# Nanobody mutations at the surface of a DUF370 protein

The target is a DUF370 domain-containing protein from Clostridia: MYLHIGGEMMVPLDKIVLIIDLECGCFEEATKEFLDLALAEKKAFFVGKKERSRSVIITDDHVLYTPISVDTLTKRTHNCYI

The starting binder is a nanobody (VHH): QVQLVESGGGVVQPGRSLRLSCAASGFTFSTPFMGWYRQAPGKQRELVASIFVPFDTTNYADSVKGRFTISRDNSKNTMYLQMNSLKPEDTAVYYCAKDRDGVYDRDDLYWGQGTQVTVSS

Predicted complex (target, then binder):
Amino acid sequence: MYLHIGGEMMVPLDKIVLIIDLECGCFEEATKEFLDLALAEKKAFFVGKKERSRSVIITDDHVLYTPISVDTLTKRTHNCYI
Amino acid sequence: QVQLVESGGGVVQPGRSLRLSCAASGFTFSTPFMGWYRQAPGKQRELVASIFVPFDTTNYADSVKGRFTISRDNSKNTMYLQMNSLKPEDTAVYYCAKDRDGVYDRDDLYWGQGTQVTVSS
Repeated sequence: MYLHIGGEMMVPLDKIVLIIDLECGCFEEATKEFLDLALAEKKAFFVGKKERSRSVIITDDHVLYTPISVDTLTKRTHNCYI
Repeated sequence: QVQLVESGGGVVQPGRSLRLSCAASGFTFSTPFMGWYRQAPGKQRELVASIFVPFDTTNYADSVKGRFTISRDNSKNTMYLQMNSLKPEDTAVYYCAKDRDGVYDRDDLYWGQGTQVTVSS
């Protein structure tokens, strides 16, 4: 089973650890540090323009930024963690 | 400098096969997106097949599913499109494409020069 994340791209559902809402502005300092580290290690991938990202999907090896909302992604997966 | 060079196009009869190659240079293989597009005369460029590299997940246009197979060989820095059971409606210029530095934006991809595929009786 796969989650569509925009741009014709799909992620295996069993690789998804967490989906984070970038629009709420309510994630912790440790989360910000984790995302910054992933970017620095070139493990971050963006679907579409970076400034339009609404969610970030955490997987085993990569973080995936997408313009698709957490609400939409959650409905697609039924197994998302927020 | 990123360069993508397509080859393997030609003129073939319906029902035959072709294998397209896209030789890439000027980047490391950490790129998340690689794909094939095509543009028929008078039509817009459309996605044919793609690989999302982190998970090796492939995607195909409905019109080519079961006939076309995308693949890659990292040791040769080359992507392939195996096209079987070709039909006249597959006639187009075929382009390979990749993302720019981890950002997939269809307005800002690297593109090859294109290779012509013509399927005619």

The site consists mainly of target strands bearing nonpolar residues, including Met9, Val11, Phe45, Phe46 and Leu64, along with polar groups at Glu8, Lys49 and His62. The binder's CDR1 loop meets target Met9 and Phe45, CDR2 extends from those residues to Pro12, and CDR3 makes backbone hydrogen bonds with target Phe46 and Gly48. Numbering is sequential along each chain and follows no antibody scheme.

All structures and outcomes are computed predictions, without experimental support. Each round mutates the best design so far, called the working design, and is compared with it.

## CDR3 and CDR1 around target Phe45 and Phe46

Round 1 changes glycine 102 to valine and aspartate 105 to tryptophan, which renders the binder far less sticky in the model. In the working design, CDR3 Gly102 bonds to the backbone of target Phe46, and Asp105 forms a salt bridge with target Lys49. The variant cannot be placed reliably. Added bulk or lost charge could be responsible, but their effects are not separated.

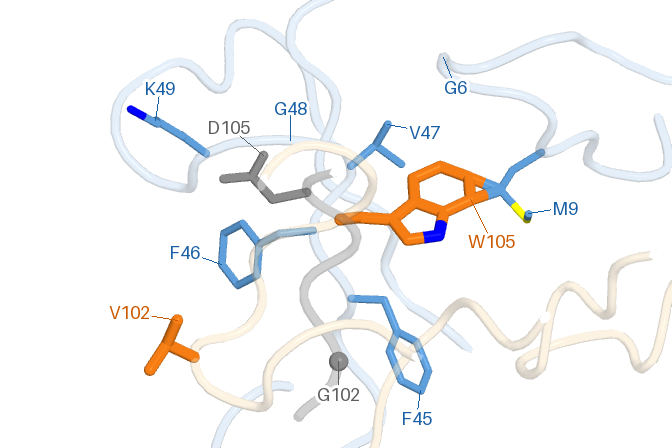
Glycine 102 to valine and aspartate 105 to tryptophan near target Phe46 and Lys49, with old side chains gray, new ones orange and target residues blue. Only one of the repeated predictions is pictured each time, with dashes for its possible hydrogen bonds; a bond that most other predictions lack is treated as absent in the text.

Round 2 changes phenylalanine 29 to aspartate and phenylalanine 33 to valine in CDR1, and the prediction places the pair above the working design. Position 29 makes no lasting target contact in either form. Phe33 touches target Met9, whereas Val33 meets both Met9 and Phe45. Elsewhere, binder Phe55 reaches target Leu64, Asn59 rests against target Glu8, and Asp107 pairs with target Lys49. The smaller valine may let the loops settle closer, although neither mutation is tested alone. Both are carried forward.

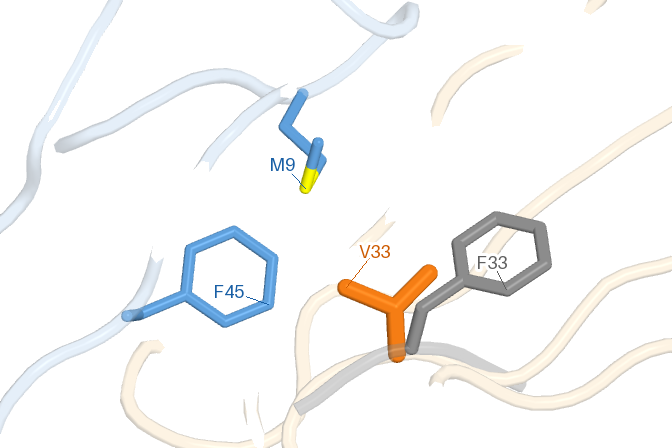
Phenylalanine 33 to valine beside target Met9 and Phe45.

Round 3 builds a variant with only glycine 102 to leucine, and it is predicted to be a far weaker binder. Glycine's backbone bond with target Phe46 gives way to an uncertain binding arrangement. Together with round 1, this suggests that the loop, as presently seated, has little room for a side chain here.

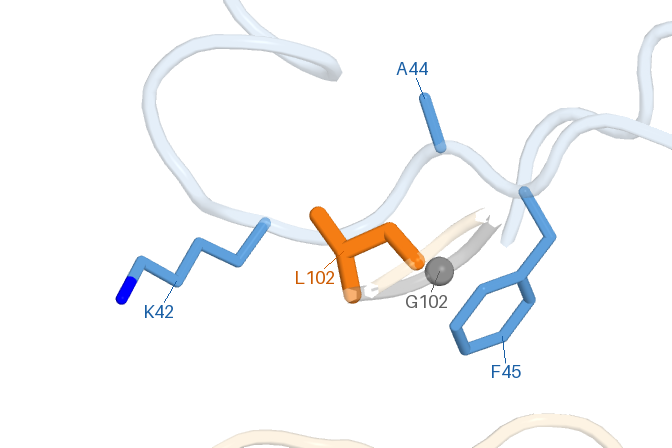
Glycine 102 to leucine near target Lys42, Ala44 and Phe45.

## CDR2 and neighbouring loops near target Pro12 and His62

Round 4 evaluates phenylalanine 55 to alanine with asparagine 59 to tyrosine, which greatly hurts predicted binding. In CDR2, Phe55 covers target Val11, Pro12, Lys15, Thr59 and Leu64, while Asn59 hydrogen-bonds to target Glu8. No dependable complex emerges for the variant. Alanine probably leaves that broad patch uncovered, though the tyrosine may also contribute.

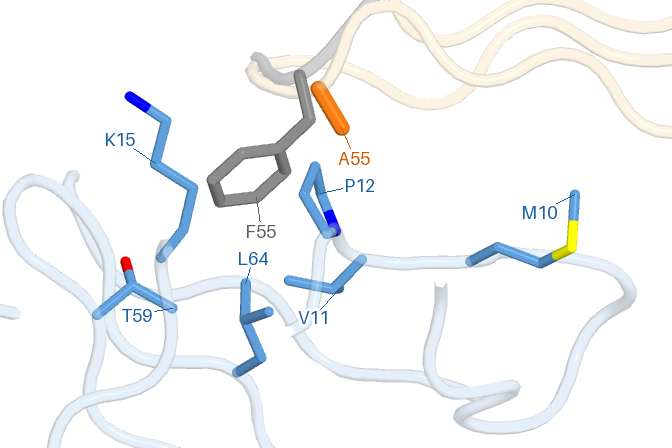
Phenylalanine 55 to alanine, overlaid on the earlier pose, near target Val11, Pro12 and Lys15.

In round 5, proline 32 to phenylalanine makes the modelled binder stickier, and the mutation is kept. Pro32 in CDR1 lies against target Phe45, but the new ring only grazes it, and framework Leu47 loses contact with target Glu8. The contacts do not explain the gain. Releasing proline's backbone constraint is one possible cause.

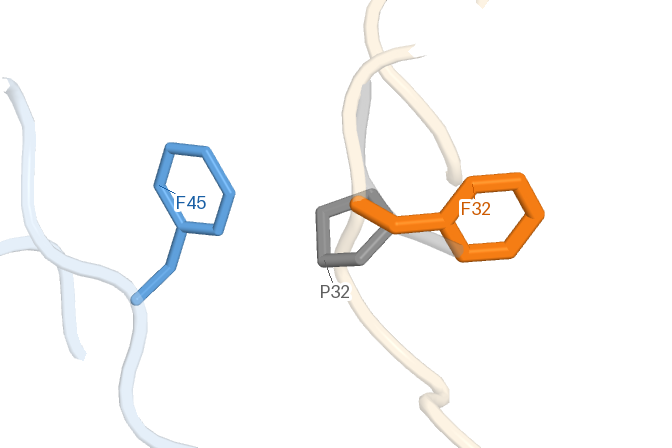
Proline 32 to phenylalanine beside target Phe45.

Round 6 combines proline 54 to glutamine with phenylalanine 55 to tyrosine, and computed binding is level with the working design. Gln54 retains proline's contact with target His62. Tyr55 keeps most of the ring's contacts and adds hydrogen bonds to target Thr59 and His62, but leaves Leu64. These exchanges may cancel, and neither mutation is kept.

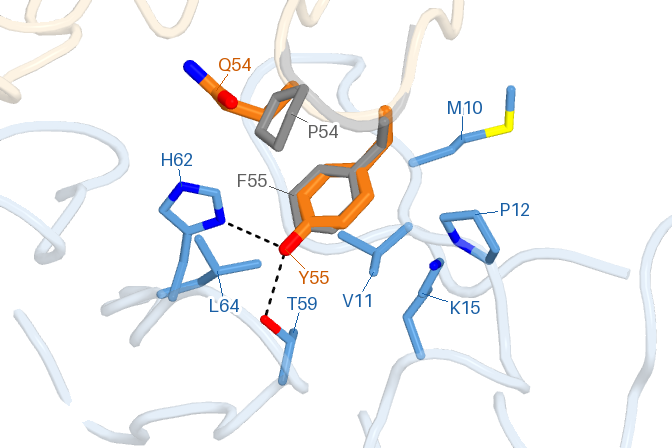
Proline 54 to glutamine and phenylalanine 55 to tyrosine near target Pro12, Thr59 and His62.

The round 7 variant carries threonine 31 to isoleucine and glycine 102 to leucine, and is predicted to be the stronger binder. Ile31 stays against target Phe45 and replaces threonine's hydrogen bond to target His62 with packing. Leu102 preserves the backbone bond to target Phe46 and adds contacts with Lys42 and Phe45. Binder Ser30 gains a hydrogen bond to target His62, while Phe52 loses target Ile5.

Both mutations enter the working design. Because the same leucine is strongly disfavoured in round 3, its effect appears to depend on CDR1, where Phe32, Ile31 or both may help accommodate it.

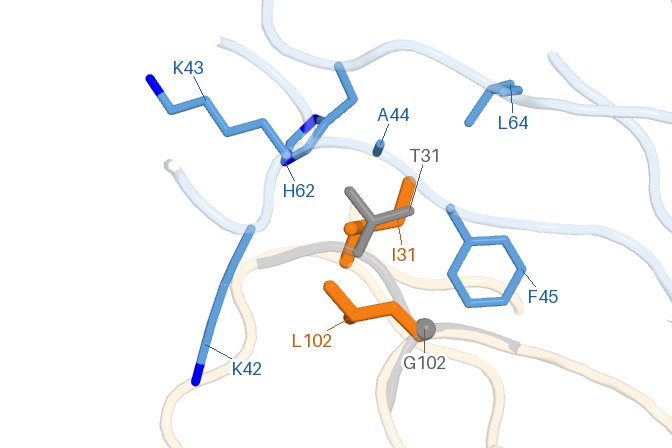
Threonine 31 to isoleucine and glycine 102 to leucine around target Lys42, Phe45 and His62.

Round 8 tests phenylalanine 55 to tyrosine alone, which neither helps nor hurts predicted binding. Both rings contact target Val11, Pro12 and Lys15, and tyrosine trades target Leu64 for a hydrogen bond to Thr59. A hydroxyl must shed water to bond at an interface, which may limit its benefit. Phenylalanine stays.

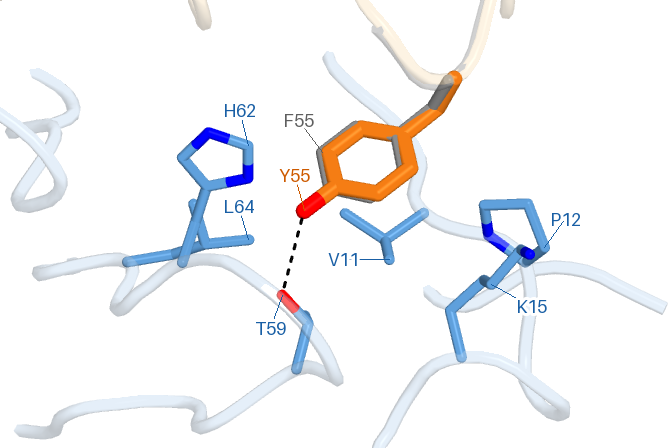
Phenylalanine 55 to tyrosine among target Val11, Pro12, Thr59 and Leu64.

In round 9, isoleucine 31 to threonine with arginine 106 to proline leaves the binder less sticky in the model. Thr31 still touches target Phe45 and His62 and hydrogen-bonds to the histidine, but binder Ser30 loses its own bond there, and Phe52 loses target Val11. Position 106 in CDR3 has no stable target contact before or after. Either the smaller nonpolar surface at 31 or a proline-constrained CDR3 could account for the decline.

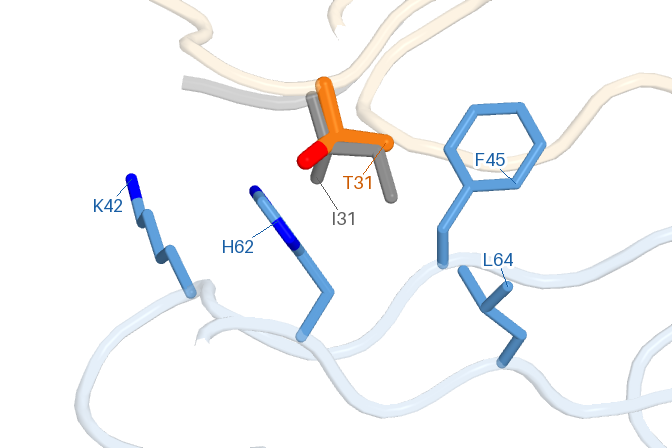
Isoleucine 31 to threonine beside target Phe45 and His62.

## Charged target residues and the Pro12 patch

Round 10 changes aspartate 105 to tyrosine, and the prediction ranks it alongside the working design. Asp105 touches target Gly48 and forms a salt bridge with Lys49. Tyrosine lies against both without that charge pairing, and binder Asp107 also loses its bridge to the lysine. Ring packing may offset the lost attraction. Aspartate is retained.

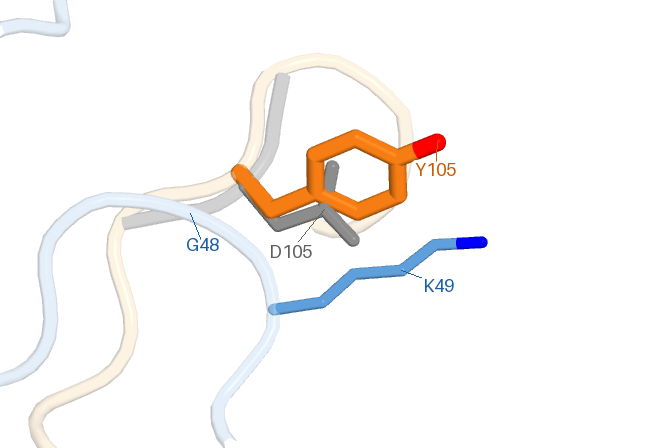
Aspartate 105 to tyrosine beside target Gly48 and Lys49.

The round 11 variant, asparagine 59 to arginine, is expected to bind neither more strongly nor more weakly. Arg59 keeps asparagine's contact with target Glu8 and adds a salt bridge. Competition from water and the cost of ordering a long side chain may absorb the gain. The mutation is not adopted.

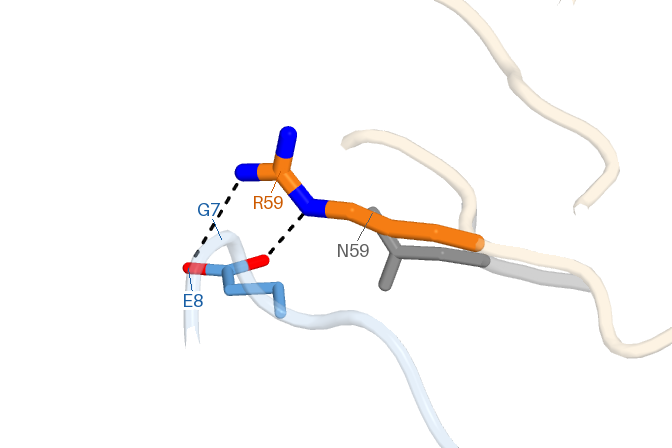
Asparagine 59 to arginine near target Gly7 and Glu8.

Round 12 evaluates phenylalanine 55 to leucine with arginine 106 to threonine, which severely hurts modelled binding. Beforehand, Phe55 spans target Val11, Pro12, Lys15 and Leu64, while Arg106 has no persistent target partner. Afterwards, the binder's placement is uncertain. As in round 4, loss of the aromatic ring is a plausible cause, but an indirect effect from position 106 cannot be excluded.

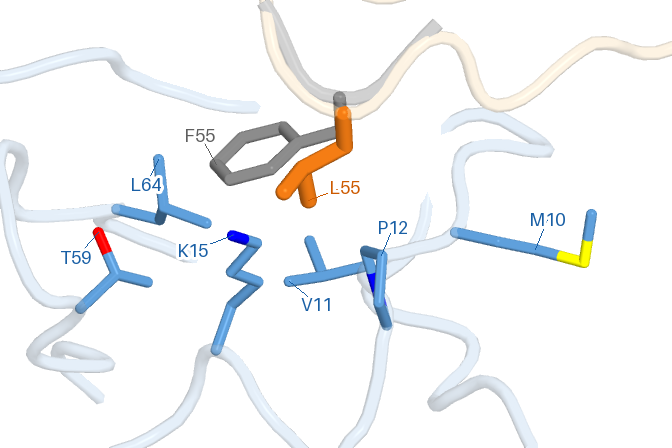
Phenylalanine 55 to leucine, overlaid on the earlier pose, near target Val11, Pro12 and Leu64.

In round 13, serine 30 to aspartate makes the modelled binder no more or less sticky. Asp30 in CDR1 maintains serine's hydrogen bond to target His62, packs against that residue and adds a salt bridge to target Lys43. The cost of dehydrating the charges may balance these additions, and serine stays.

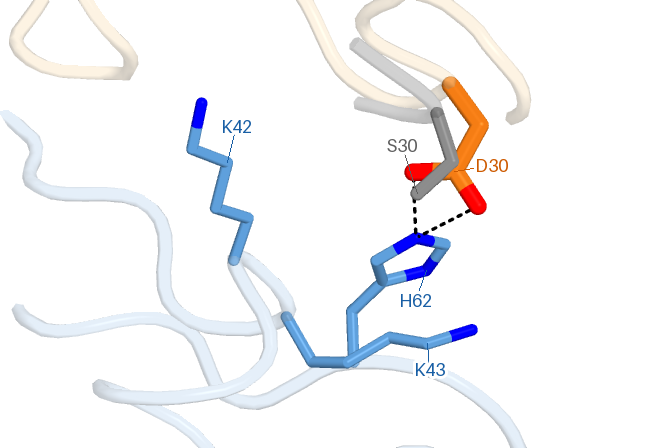
Serine 30 to aspartate near target Lys43 and His62.

## Side chains around target Phe45 and Phe46

Round 14 changes valine 103 to isoleucine, and computed binding matches the working design. Both CDR3 side chains rest on target Phe46 and Lys50, so the extra carbon appears to add little. Valine is retained.

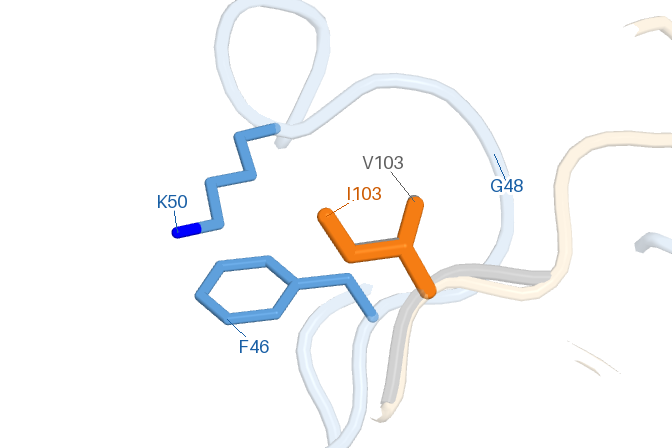
Valine 103 to isoleucine beside target Phe46 and Lys50.

The round 15 variant combines aspartate 99 to leucine with valine 103 to leucine, and is predicted to be much the weaker binder. Asp99 in CDR3 contacts target Phe45, whereas Leu99 finds no steady partner. Leu103 only brushes target Phe46 and no longer meets Lys50. Binder Leu102 and Tyr104 both lose target Phe45, and Phe52 loses target Val11, although Phe55 gains target Thr59. The pattern suggests a displaced CDR3, which either mutation could cause.

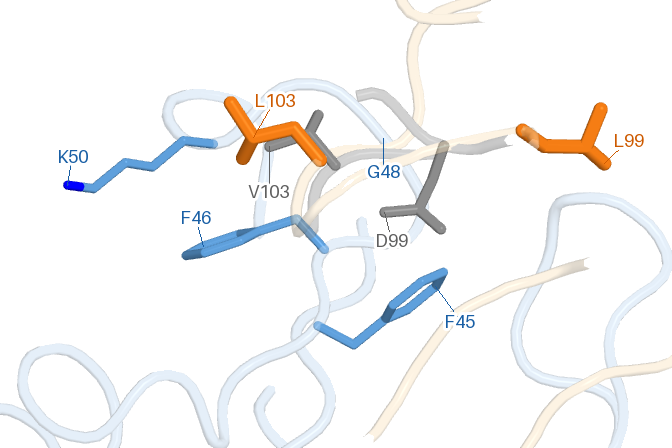
Aspartate 99 to leucine and valine 103 to leucine near target Phe45, Phe46 and Lys50.

Round 16 tests isoleucine 31 to asparagine with phenylalanine 55 to tyrosine, which hurts predicted binding. Asn31 still contacts target Phe45 and His62, and Tyr55 again exchanges target Leu64 for a hydrogen bond to Thr59. Since the tyrosine alone is neutral in round 8, asparagine is the likelier cause. Its polar amide probably suits the two target rings less well than isoleucine does.

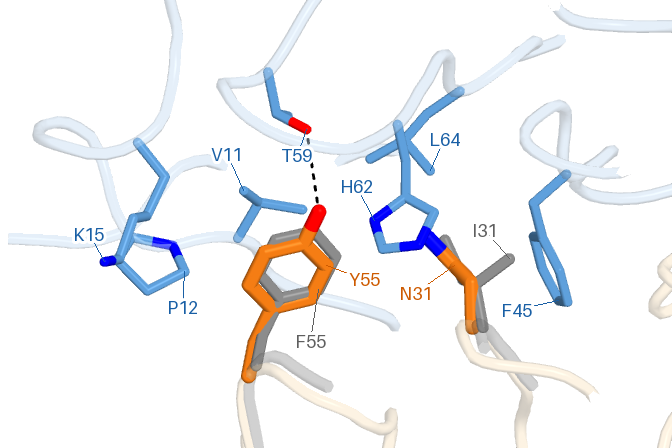
Isoleucine 31 to asparagine and phenylalanine 55 to tyrosine near target Phe45, Thr59 and His62.

In round 17, phenylalanine 32 to tryptophan renders the binder far less sticky in the model. Where Phe32 skims target Phe45, Trp32 presses against Phe45, His62 and Leu64. Binder Asp29, Leu47 and Phe52 also gain contacts with target Lys42, Glu8 and Ile5, respectively. However, Ser30 loses its bond to target His62, and Ile31 loses both target partners. The larger ring appears to displace neighbours whose contacts matter more than those it brings.

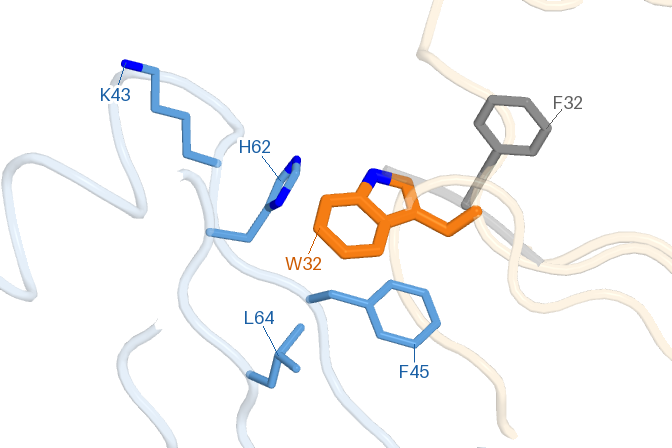
Phenylalanine 32 to tryptophan among target Phe45, His62 and Leu64.

## The whole interface

The best design overall comes from round 7: QVQLVESGGGVVQPGRSLRLSCAASGFTDSIFVMGWYRQAPGKQRELVASIFVPFDTTNYADSVKGRFTISRDNSKNTMYLQMNSLKPEDTAVYYCAKDRDLVYDRDDLYWGQGTQVTVSS

It carries phenylalanine 29 to aspartate, threonine 31 to isoleucine, proline 32 to phenylalanine, phenylalanine 33 to valine and glycine 102 to leucine. Its predicted binding is far better than that of the starting design, and its interface is modelled with confidence.

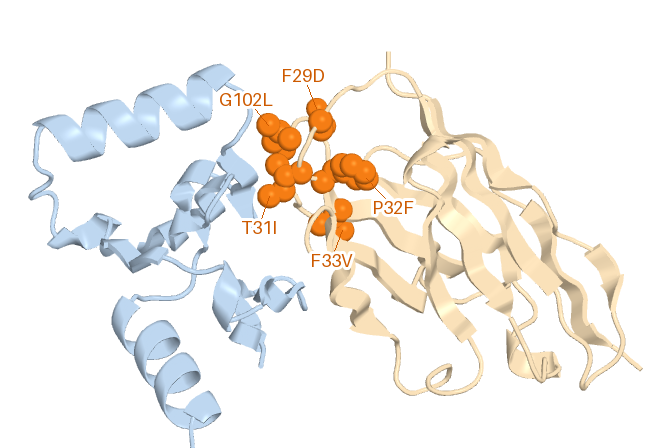
The final complex, with the target pale blue, the binder pale orange and side chains that differ from the start as orange spheres.

The predictions favour a binder that surrounds target Phe45 and Met9 with nonpolar and aromatic side chains, here Ile31, Val33, Phe52, Leu102 and Tyr104, while CDR3 keeps its backbone bonds to target Phe46 and Gly48. They also favour phenylalanine or tyrosine at binder position 55 over the target's Pro12 patch, valine or isoleucine at 103, and phenylalanine at 32. Leucine at 102 is favoured only alongside the remodelled CDR1.

Added salt bridges at binder positions 30 and 59 bring no predicted gain, and 105 accepts aspartate or tyrosine. The predictions argue clearly against tryptophan at 32. With less certainty, because the mutations come in pairs, they also argue against a polar residue at 31, removal of the ring at 55, and leucines at 99 and 103 together.